Mutations in a nanobody designed against a moth fatty acid-binding protein

The target was fatty acid-binding protein 1-like from Hyposmocoma kahamanoa. Its binding site lay where a helical segment met several strands and loops, mixing hydrophobic side chains with acidic residues and exposed backbone.

Target sequence: MAYFGKEFKLDRQENYDGFVNFVYDGVADEQYRQALIADKPTMKLIKSGDGYAWCCTKADKSTHEERFVPGVEYDEVIGGKNAKHTTTVDGNVFTKVTKFPEGNITIKKEFKDNELVITYTCTKWEGTAVRYFKA

Starting nanobody sequence: QVQLQESGGGLVQPGGSLRLSCAASGSVSSILVMGWYRQVPGKERELVATINTAGSTDFADSARGRFTISRGNAKNTVYLQMNNLKPEDTAVYYCWSEINLFEGANTWGQGTQVTVSS

This is the structural model for those sequences.
Amino acid sequence: MAYFGKEFKLDRQENYDGFVNFVYDGVADEQYRQALIADKPTMKLIKSGDGYAWCCTKADKSTHEERFVPGVEYDEVIGGKNAKHTTTVDGNVFTKVTKFPEGNITIKKEFKDNELVITYTCTKWEGTAVRYFKA
Amino acid sequence: QVQLQESGGGLVQPGGSLRLSCAASGSVSSILVMGWYRQVPGKERELVATINTAGSTDFADSARGRFTISRGNAKNTVYLQMNNLKPEDTAVYYCWSEINLFEGANTWGQGTQVTVSS
């Protein structure tokens, strides 16, 4: 597929501050939230073993990788809480649902030509956030 | 990158106390959660305690009431105060940090041995 191994750089975002402030309430202080909102990451999807990996490079050049197998749920303690993650794949659309005791976070990643569009929603938050990445 | 360096492990008698320290270096402003896991040889690592940048803490049942966790100045150091130690607390204690709720980006220290025996 044309997007595997291709780097997508953050171009613009809409209402991401709303998402961060809602989700990280009681989890992160203001300094952390502002740094997250201001970050300009680069995203890359690669094939990895039986599945895939999202590779994220932050503005400070630190790198992070998230591996997943489509449809396979896994547990991880995140933010001091038990969370369950599942990513489903439908064509060029990768949808991750993260289940916390407090609710769910849905992150939808869609590849469009030379663009990666990431949409964020979560339980009890009335908004929608979008981040646009260009190759 | 974040690097984590533990200290404060050692040998202590049952009922005693130890204070573990973990110093973070590198991209420390990115750290969301710091905490401690422990591992007994032949078993999986288990959570002990965490603290996030909002100051909220969480503890495994085995540690609740006996251990406390705090962050130092500039929030790049975390301390685990372990009181009323028992032989079953013997393990390698690993400092751990997380930089994001959704991307699974974790960093581990090298570990420090805690041994509780008479």

Residues are numbered sequentially along each chain, not by an antibody scheme. All structures and outcomes reported here are model predictions, plausible but untested by experiment.

In the starting binder, L32 in CDR1 lay against target Y24, V27, A28 and Y32, while CDR2 followed the target loop from G26 to D29. CDR3 placed L101 against target Y24, V27 and I78, and F102 against target F19, V23, Y24 and I107. All mutations were in the binder, and each mutant was built from and compared with the best design so far.

F102D+E103F+N106D weakened predicted binding. Besides its hydrophobic contacts, binder F102 had made a backbone hydrogen bond to target K96, while E103 had touched target C56 and N106 had hydrogen-bonded to target E76. The mutant could not be placed reliably, but a carboxylate among hydrophobic residues and another beside a glutamate were plausible liabilities.

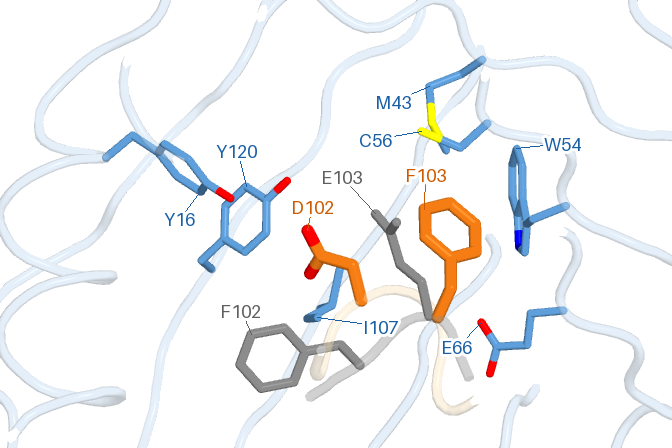
F102D and E103F near target Y16, C56 and I107, with old side chains gray, new ones orange and target residues blue. Dashes in these pictures mark polar contacts in a single prediction; only those that persist from model to model count as bonds in the text.

E98D+I99V left predicted binding about the same. The shorter D98 gave up the glutamate's packing against target I78 and its hydrogen bond to the target G79 backbone. V99 lost contact with target H64 but kept the backbone hydrogen bond to target Y32. The lost contacts appeared dispensable in this setting, and the starting design was retained.

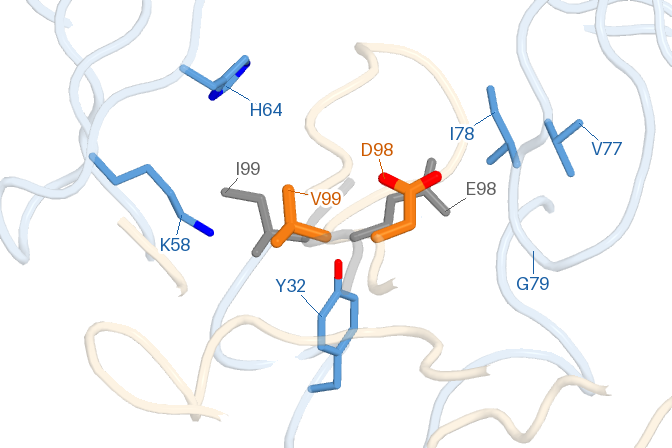
E98D and I99V with target Y32, H64, I78 and G79.

With L32V+E98I+A105G, predicted binding was stronger. V32 kept the leucine's partners, I98 traded the glutamate's contacts for a marginal one with target E76, and G105 only grazed target H64, where alanine had packed. Binder N100 gained a hydrogen bond to target Y24, and binder T50 replaced V33 against target G79. Removing a negative charge near target E76 may have helped, although no mutation was isolated. This mutant became the best design so far.

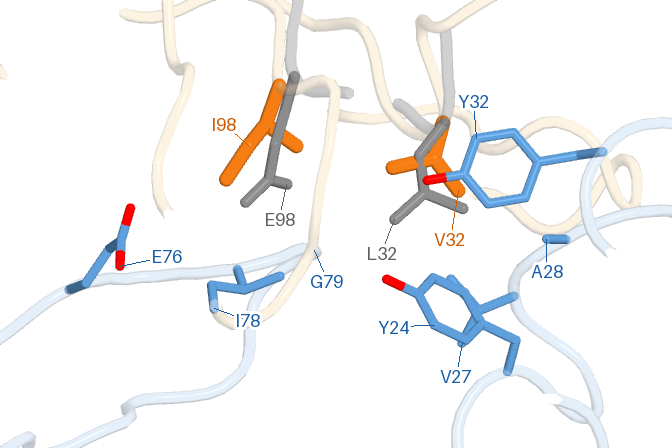
L32V and E98I with target Y24, V27, Y32, E76 and I78.

F102W+G104K made predicted binding much weaker. Binder F102 had nestled against target V23, I105 and I107, and G104 had brushed target E66. No dependable complex emerged. The larger indole may have overfilled the hydrophobic pocket, or lysine may have disturbed a loop shape allowed by glycine.

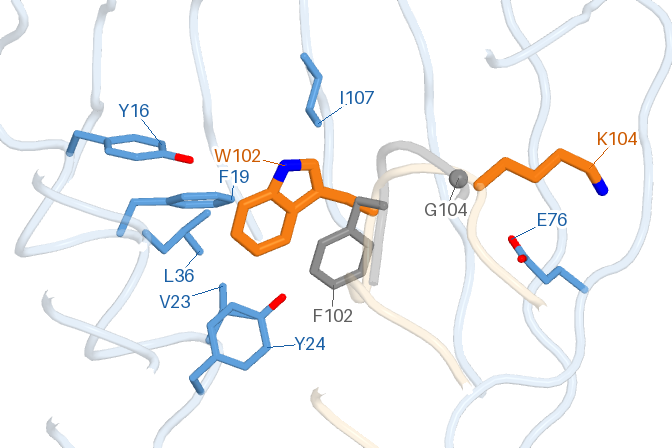
F102W and G104K with target F19, V23, Y24, E76 and I107.

Predicted binding for S30L+N52L+L101T was much weaker, and the binder's placement was uncertain. Binder S30 had been peripheral, but N52 had hydrogen-bonded to the target G26 backbone, which a leucine side chain cannot do. L101 had rested against target Y24, V27 and I78, a surface probably less suited to the smaller, polar threonine.

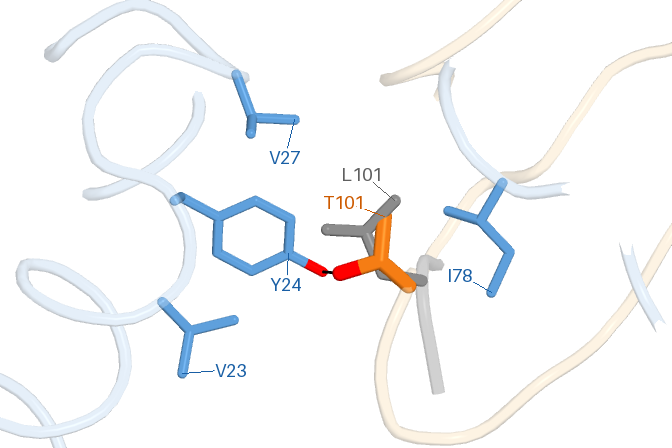
L101T with target V23, Y24, V27 and I78.

S27L+G104N gave much weaker predicted binding, with no trustworthy bound structure. Binder S27 and G104 had only skimmed target S62 and E66, respectively, so their contacts did not explain a change this large.

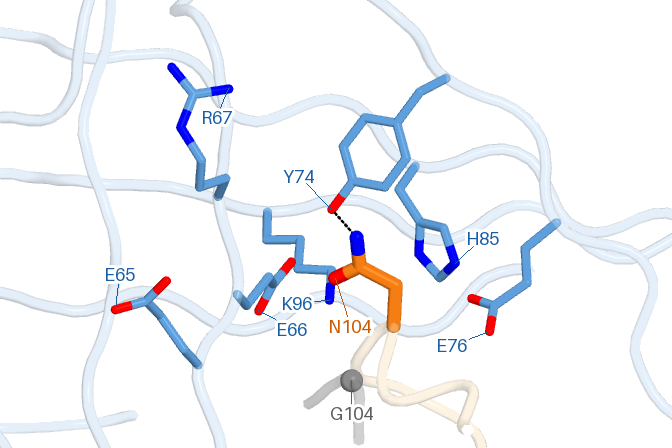
G104N with target E66, Y74, E76 and H85.

The N52T+T53S+G104P mutant was predicted to bind more weakly. T52 hydrogen-bonded to the backbone of target V27 instead of G26. S53 kept the bond to target D29 but lost the backbone pairing with target V27. P104 gained packing against target H64, E65 and E66, and binder S27 bonded to target D60, while binder V32 parted from target V27. The added contacts may not have offset proline's constraint on the loop or the altered fit of CDR2.

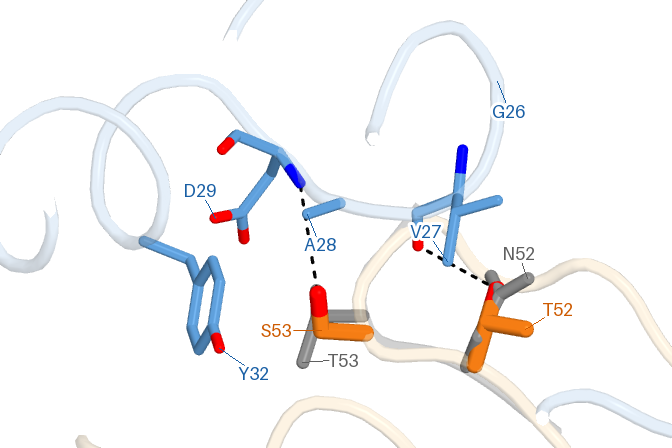
T53S and N52T with target G26, V27, A28 and D29.

S56T+I99S led to weaker predicted binding. T56 gained a hydrogen bond to the target G26 backbone, whereas S99 kept its backbone bond to target Y32 but no longer packed against target H64. Binder E103 gained a backbone bond to that histidine, and N100 lost its bond to target Y24. The losses around binder positions 99 and 100 may have outweighed the new polar contacts.

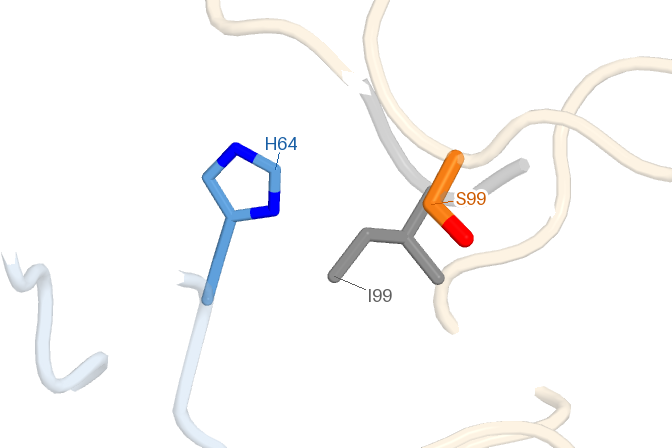
I99S beside target H64.

For N52T+G105P, predicted binding was far weaker, and the complex could not be modelled with confidence. Binder N52 had engaged target G26 and V27, while G105 had lain at the fringe of target H64 and E65. Because T52 had been accommodated in an earlier complex, a CDR3 backbone distorted by proline was the likelier cause.

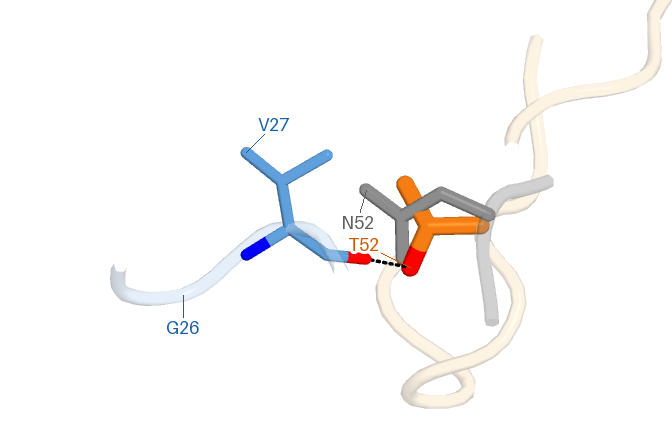
N52T beside target G26 and V27.

V32L+I98D+I99V weakened predicted binding. L32 met the same target residues as valine, D98 scarcely reached target V77 and I78, and V99 lost contact with target H64. Binder T53 also lost its backbone pairing with target V27, T50 left target G79, and L101 replaced F102 against target V23. The result was consistent with a cost for an acid at binder position 98, without isolating one.

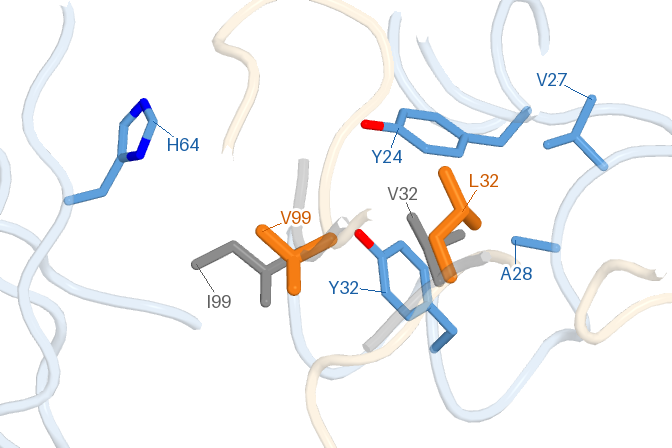
V32L and I99V with target Y24, V27, Y32 and H64.

S27I+N52D was predicted to bind much more weakly and yielded no reliable placement. Binder S27 had made little contact, whereas N52 had bonded to the target G26 backbone and packed against target V27. Aspartate lacks the amide's hydrogen-bond donor and may have faced a backbone carbonyl with a negative charge, although the bulkier I27 could also have contributed.

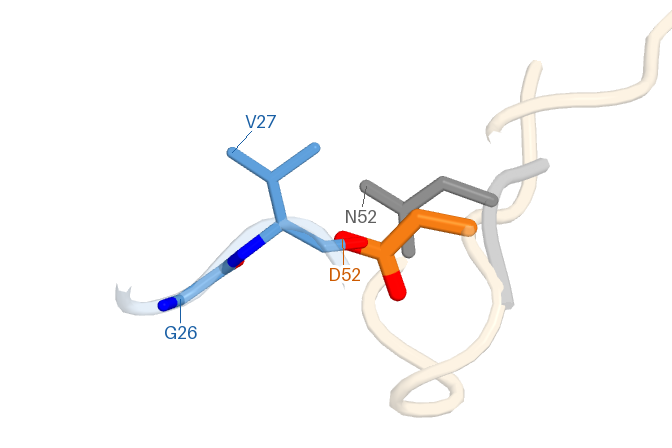
N52D beside target G26 and V27.

With N52T+N100H+G104P, predicted binding was weaker. T52 bonded to the target V27 backbone, H100 preserved the hydrogen bond to target Y24, and P104 pressed against target E66, Y74, E76 and H85. Binder G105 and N106 also gained contacts with target E76, while V32 lost target V27. This broader interface did not explain the outcome, though strain from replacing the glycine was again possible.

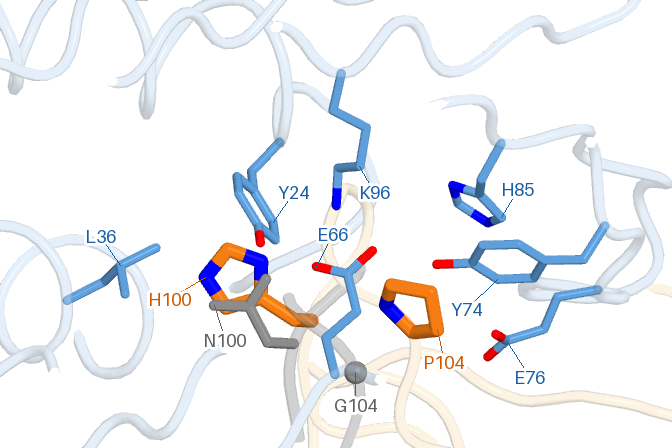
G104P and N100H with target Y24, E66, Y74, E76 and H85.

S30R+A54D greatly weakened predicted binding. R30 formed a salt bridge with target D39, and D54 hydrogen-bonded to the target V27 backbone, but the alanine's packing against target G26 and A28 disappeared. Hydrogen bonds from binder N52 to target G26 and from binder Q1 to target T63 were lost too. The larger, charged side chains may have made their new bonds at the expense of the surrounding fit.

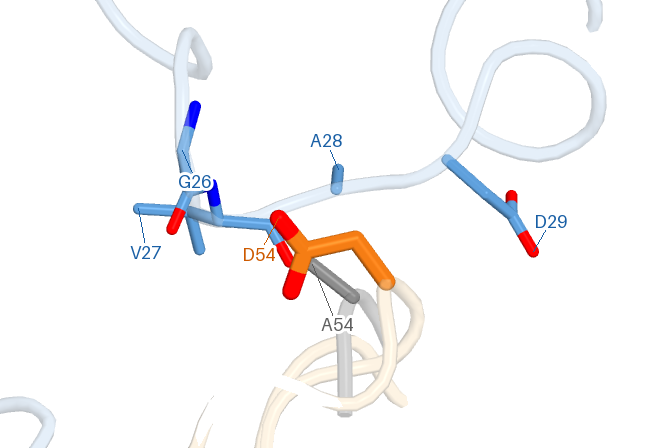
A54D with target G26, V27, A28 and D29.

N52T+L101I strengthened predicted binding. T52 moved its hydrogen bond from the backbone of target G26 to that of V27, against which it also packed. I101 retained its contacts with target Y24 and I78 and reached V23 in place of V27, while binder V32 also lost target V27. Isoleucine's branching may have suited this hydrophobic surface, but L101I was never tested alone, and earlier partners could have masked a benefit from N52T. Both mutations were carried forward.

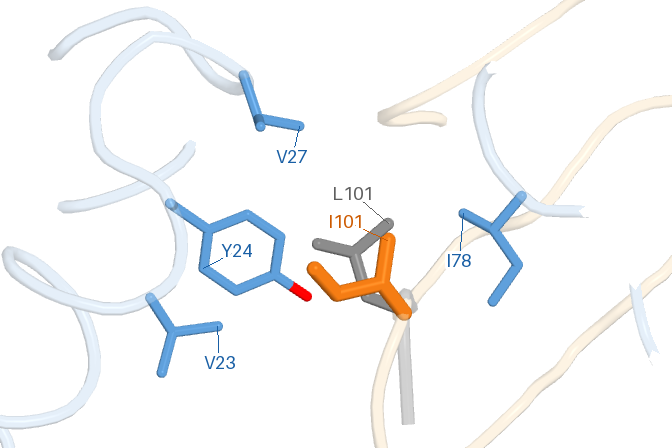
L101I with target V23, Y24, V27 and I78.

Predicted binding for S29I+I99M was stronger. Binder S29 had hardly reached target Y32, whereas I29 packed against target Q31. M99 preserved the backbone hydrogen bond to target Y32 and the contact with target H64. Extra nonpolar surface on the helix, or a better fit of flexible methionine against the histidine, could have accounted for the gain. This mutant became the best design so far.

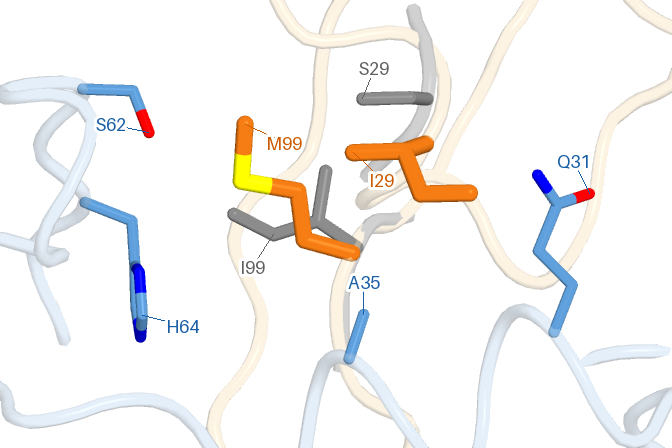
I99M and S29I with target Q31, A35, S62 and H64.

S27R+I31T+F102V produced much weaker predicted binding and left the bound arrangement unresolved. Binder S27 had by then been hydrogen-bonded to target D60, I31 had lightly touched target Y32, and F102 had sat among target F19, V23, Y24 and I107. Valine was probably too short to fill that pocket, and arginine may have been too large for the serine's place despite its complementary charge.

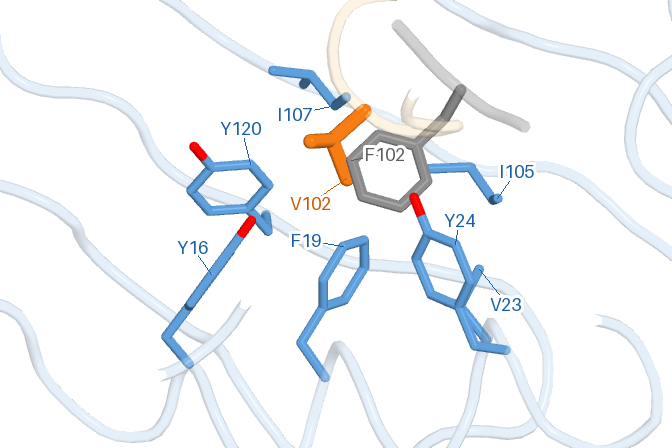
F102V with target F19, V23, Y24, I105 and I107.

In the S27Y+S56A+I101V mutant, predicted binding was much weaker. Y27 lay against target D60 without the serine's hydrogen bond, and A56 remained marginal to target G26. V101 kept target Y24 and I78 but fell short of V23, and binder Q1 lost its bond to target T63. Both the lost hydrogen bonds and the reduced hydrophobic packing may have mattered.

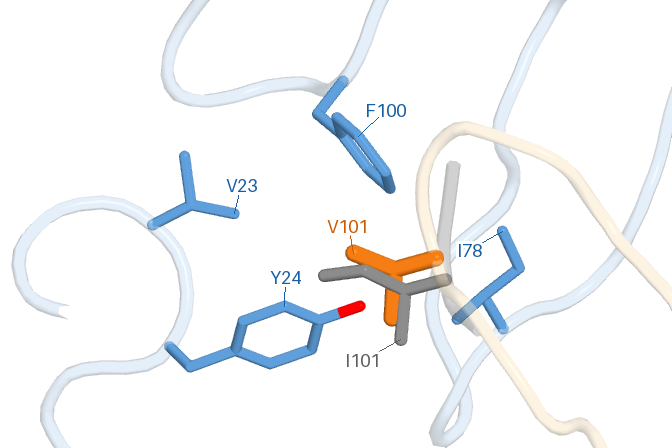
I101V with target V23, Y24, I78 and F100.

I29M+V32Y made predicted binding far weaker. M29 still met target Q31. The binder's new Y32 added packing against target V27 and I78 and a hydrogen bond to the V27 backbone, while binder T52 lost both its bond and its packing with that residue. Binder Q1 also lost its bond to target T63. The bulky ring may have displaced part of CDR2 from the target loop.

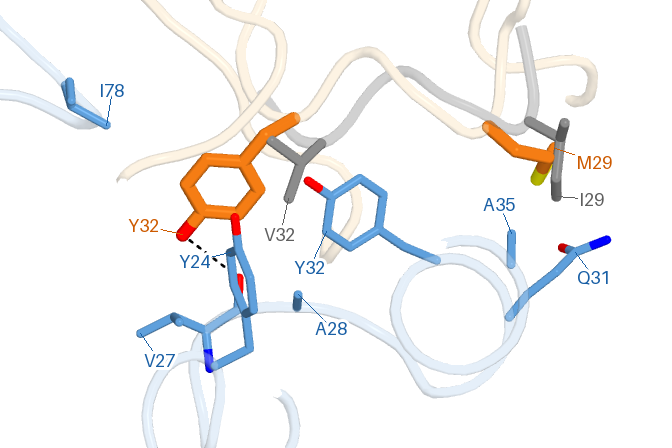
Binder V32Y and I29M with target Y24, V27, Q31, Y32 and I78.

The best design overall carried S29I+L32V+N52T+E98I+I99M+L101I+A105G. Its predicted binding was much stronger than that of the starting nanobody, and its interface was modelled with confidence.

Final sequence: QVQLQESGGGLVQPGGSLRLSCAASGSVISIVVMGWYRQVPGKERELVATITTAGSTDFADSARGRFTISRGNAKNTVYLQMNNLKPEDTAVYYCWSIMNIFEGGNTWGQGTQVTVSS

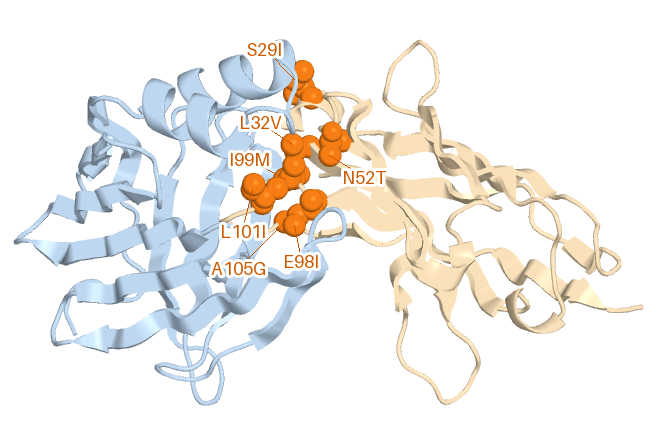
The whole final complex, with the target pale blue, the binder pale orange and side chains that differ from the start as orange spheres.

Taken together, the predictions favored a hydrophobic CDR3 anchor, with binder F102 among target F19, V23, Y24 and I107, and I101 against target V23, Y24 and I78. Beside it, they favored a hydrogen-bonding side chain at binder position 100 facing target Y24, a sizeable nonpolar one at 99 against target H64, and an uncharged one at 98. The target loop from G26 to D29 was best matched by compact binder residues, T52, T53 and A54, which hydrogen-bonded to its backbone. In CDR1, the preferred combination was S27 bonded to target D60, I29 against target Q31 and a modest aliphatic residue at 32. Hydrogen bonds from binder Q1 and N106 to target T63 and E76, and a salt bridge from binder K75 to target D29, supported the rim.

Because mutations always came in groups, the features to avoid remained inferences. The predictions disfavored designs that replaced binder F102, shortened the side chain at 101, added bulk at 27 or 30, placed an aromatic ring at 32, put acids at 52 or 54, replaced G104 or introduced proline at 105. They favored a snug hydrophobic anchor and a closely fitted CDR2 over extra contacts gained at the expense of either.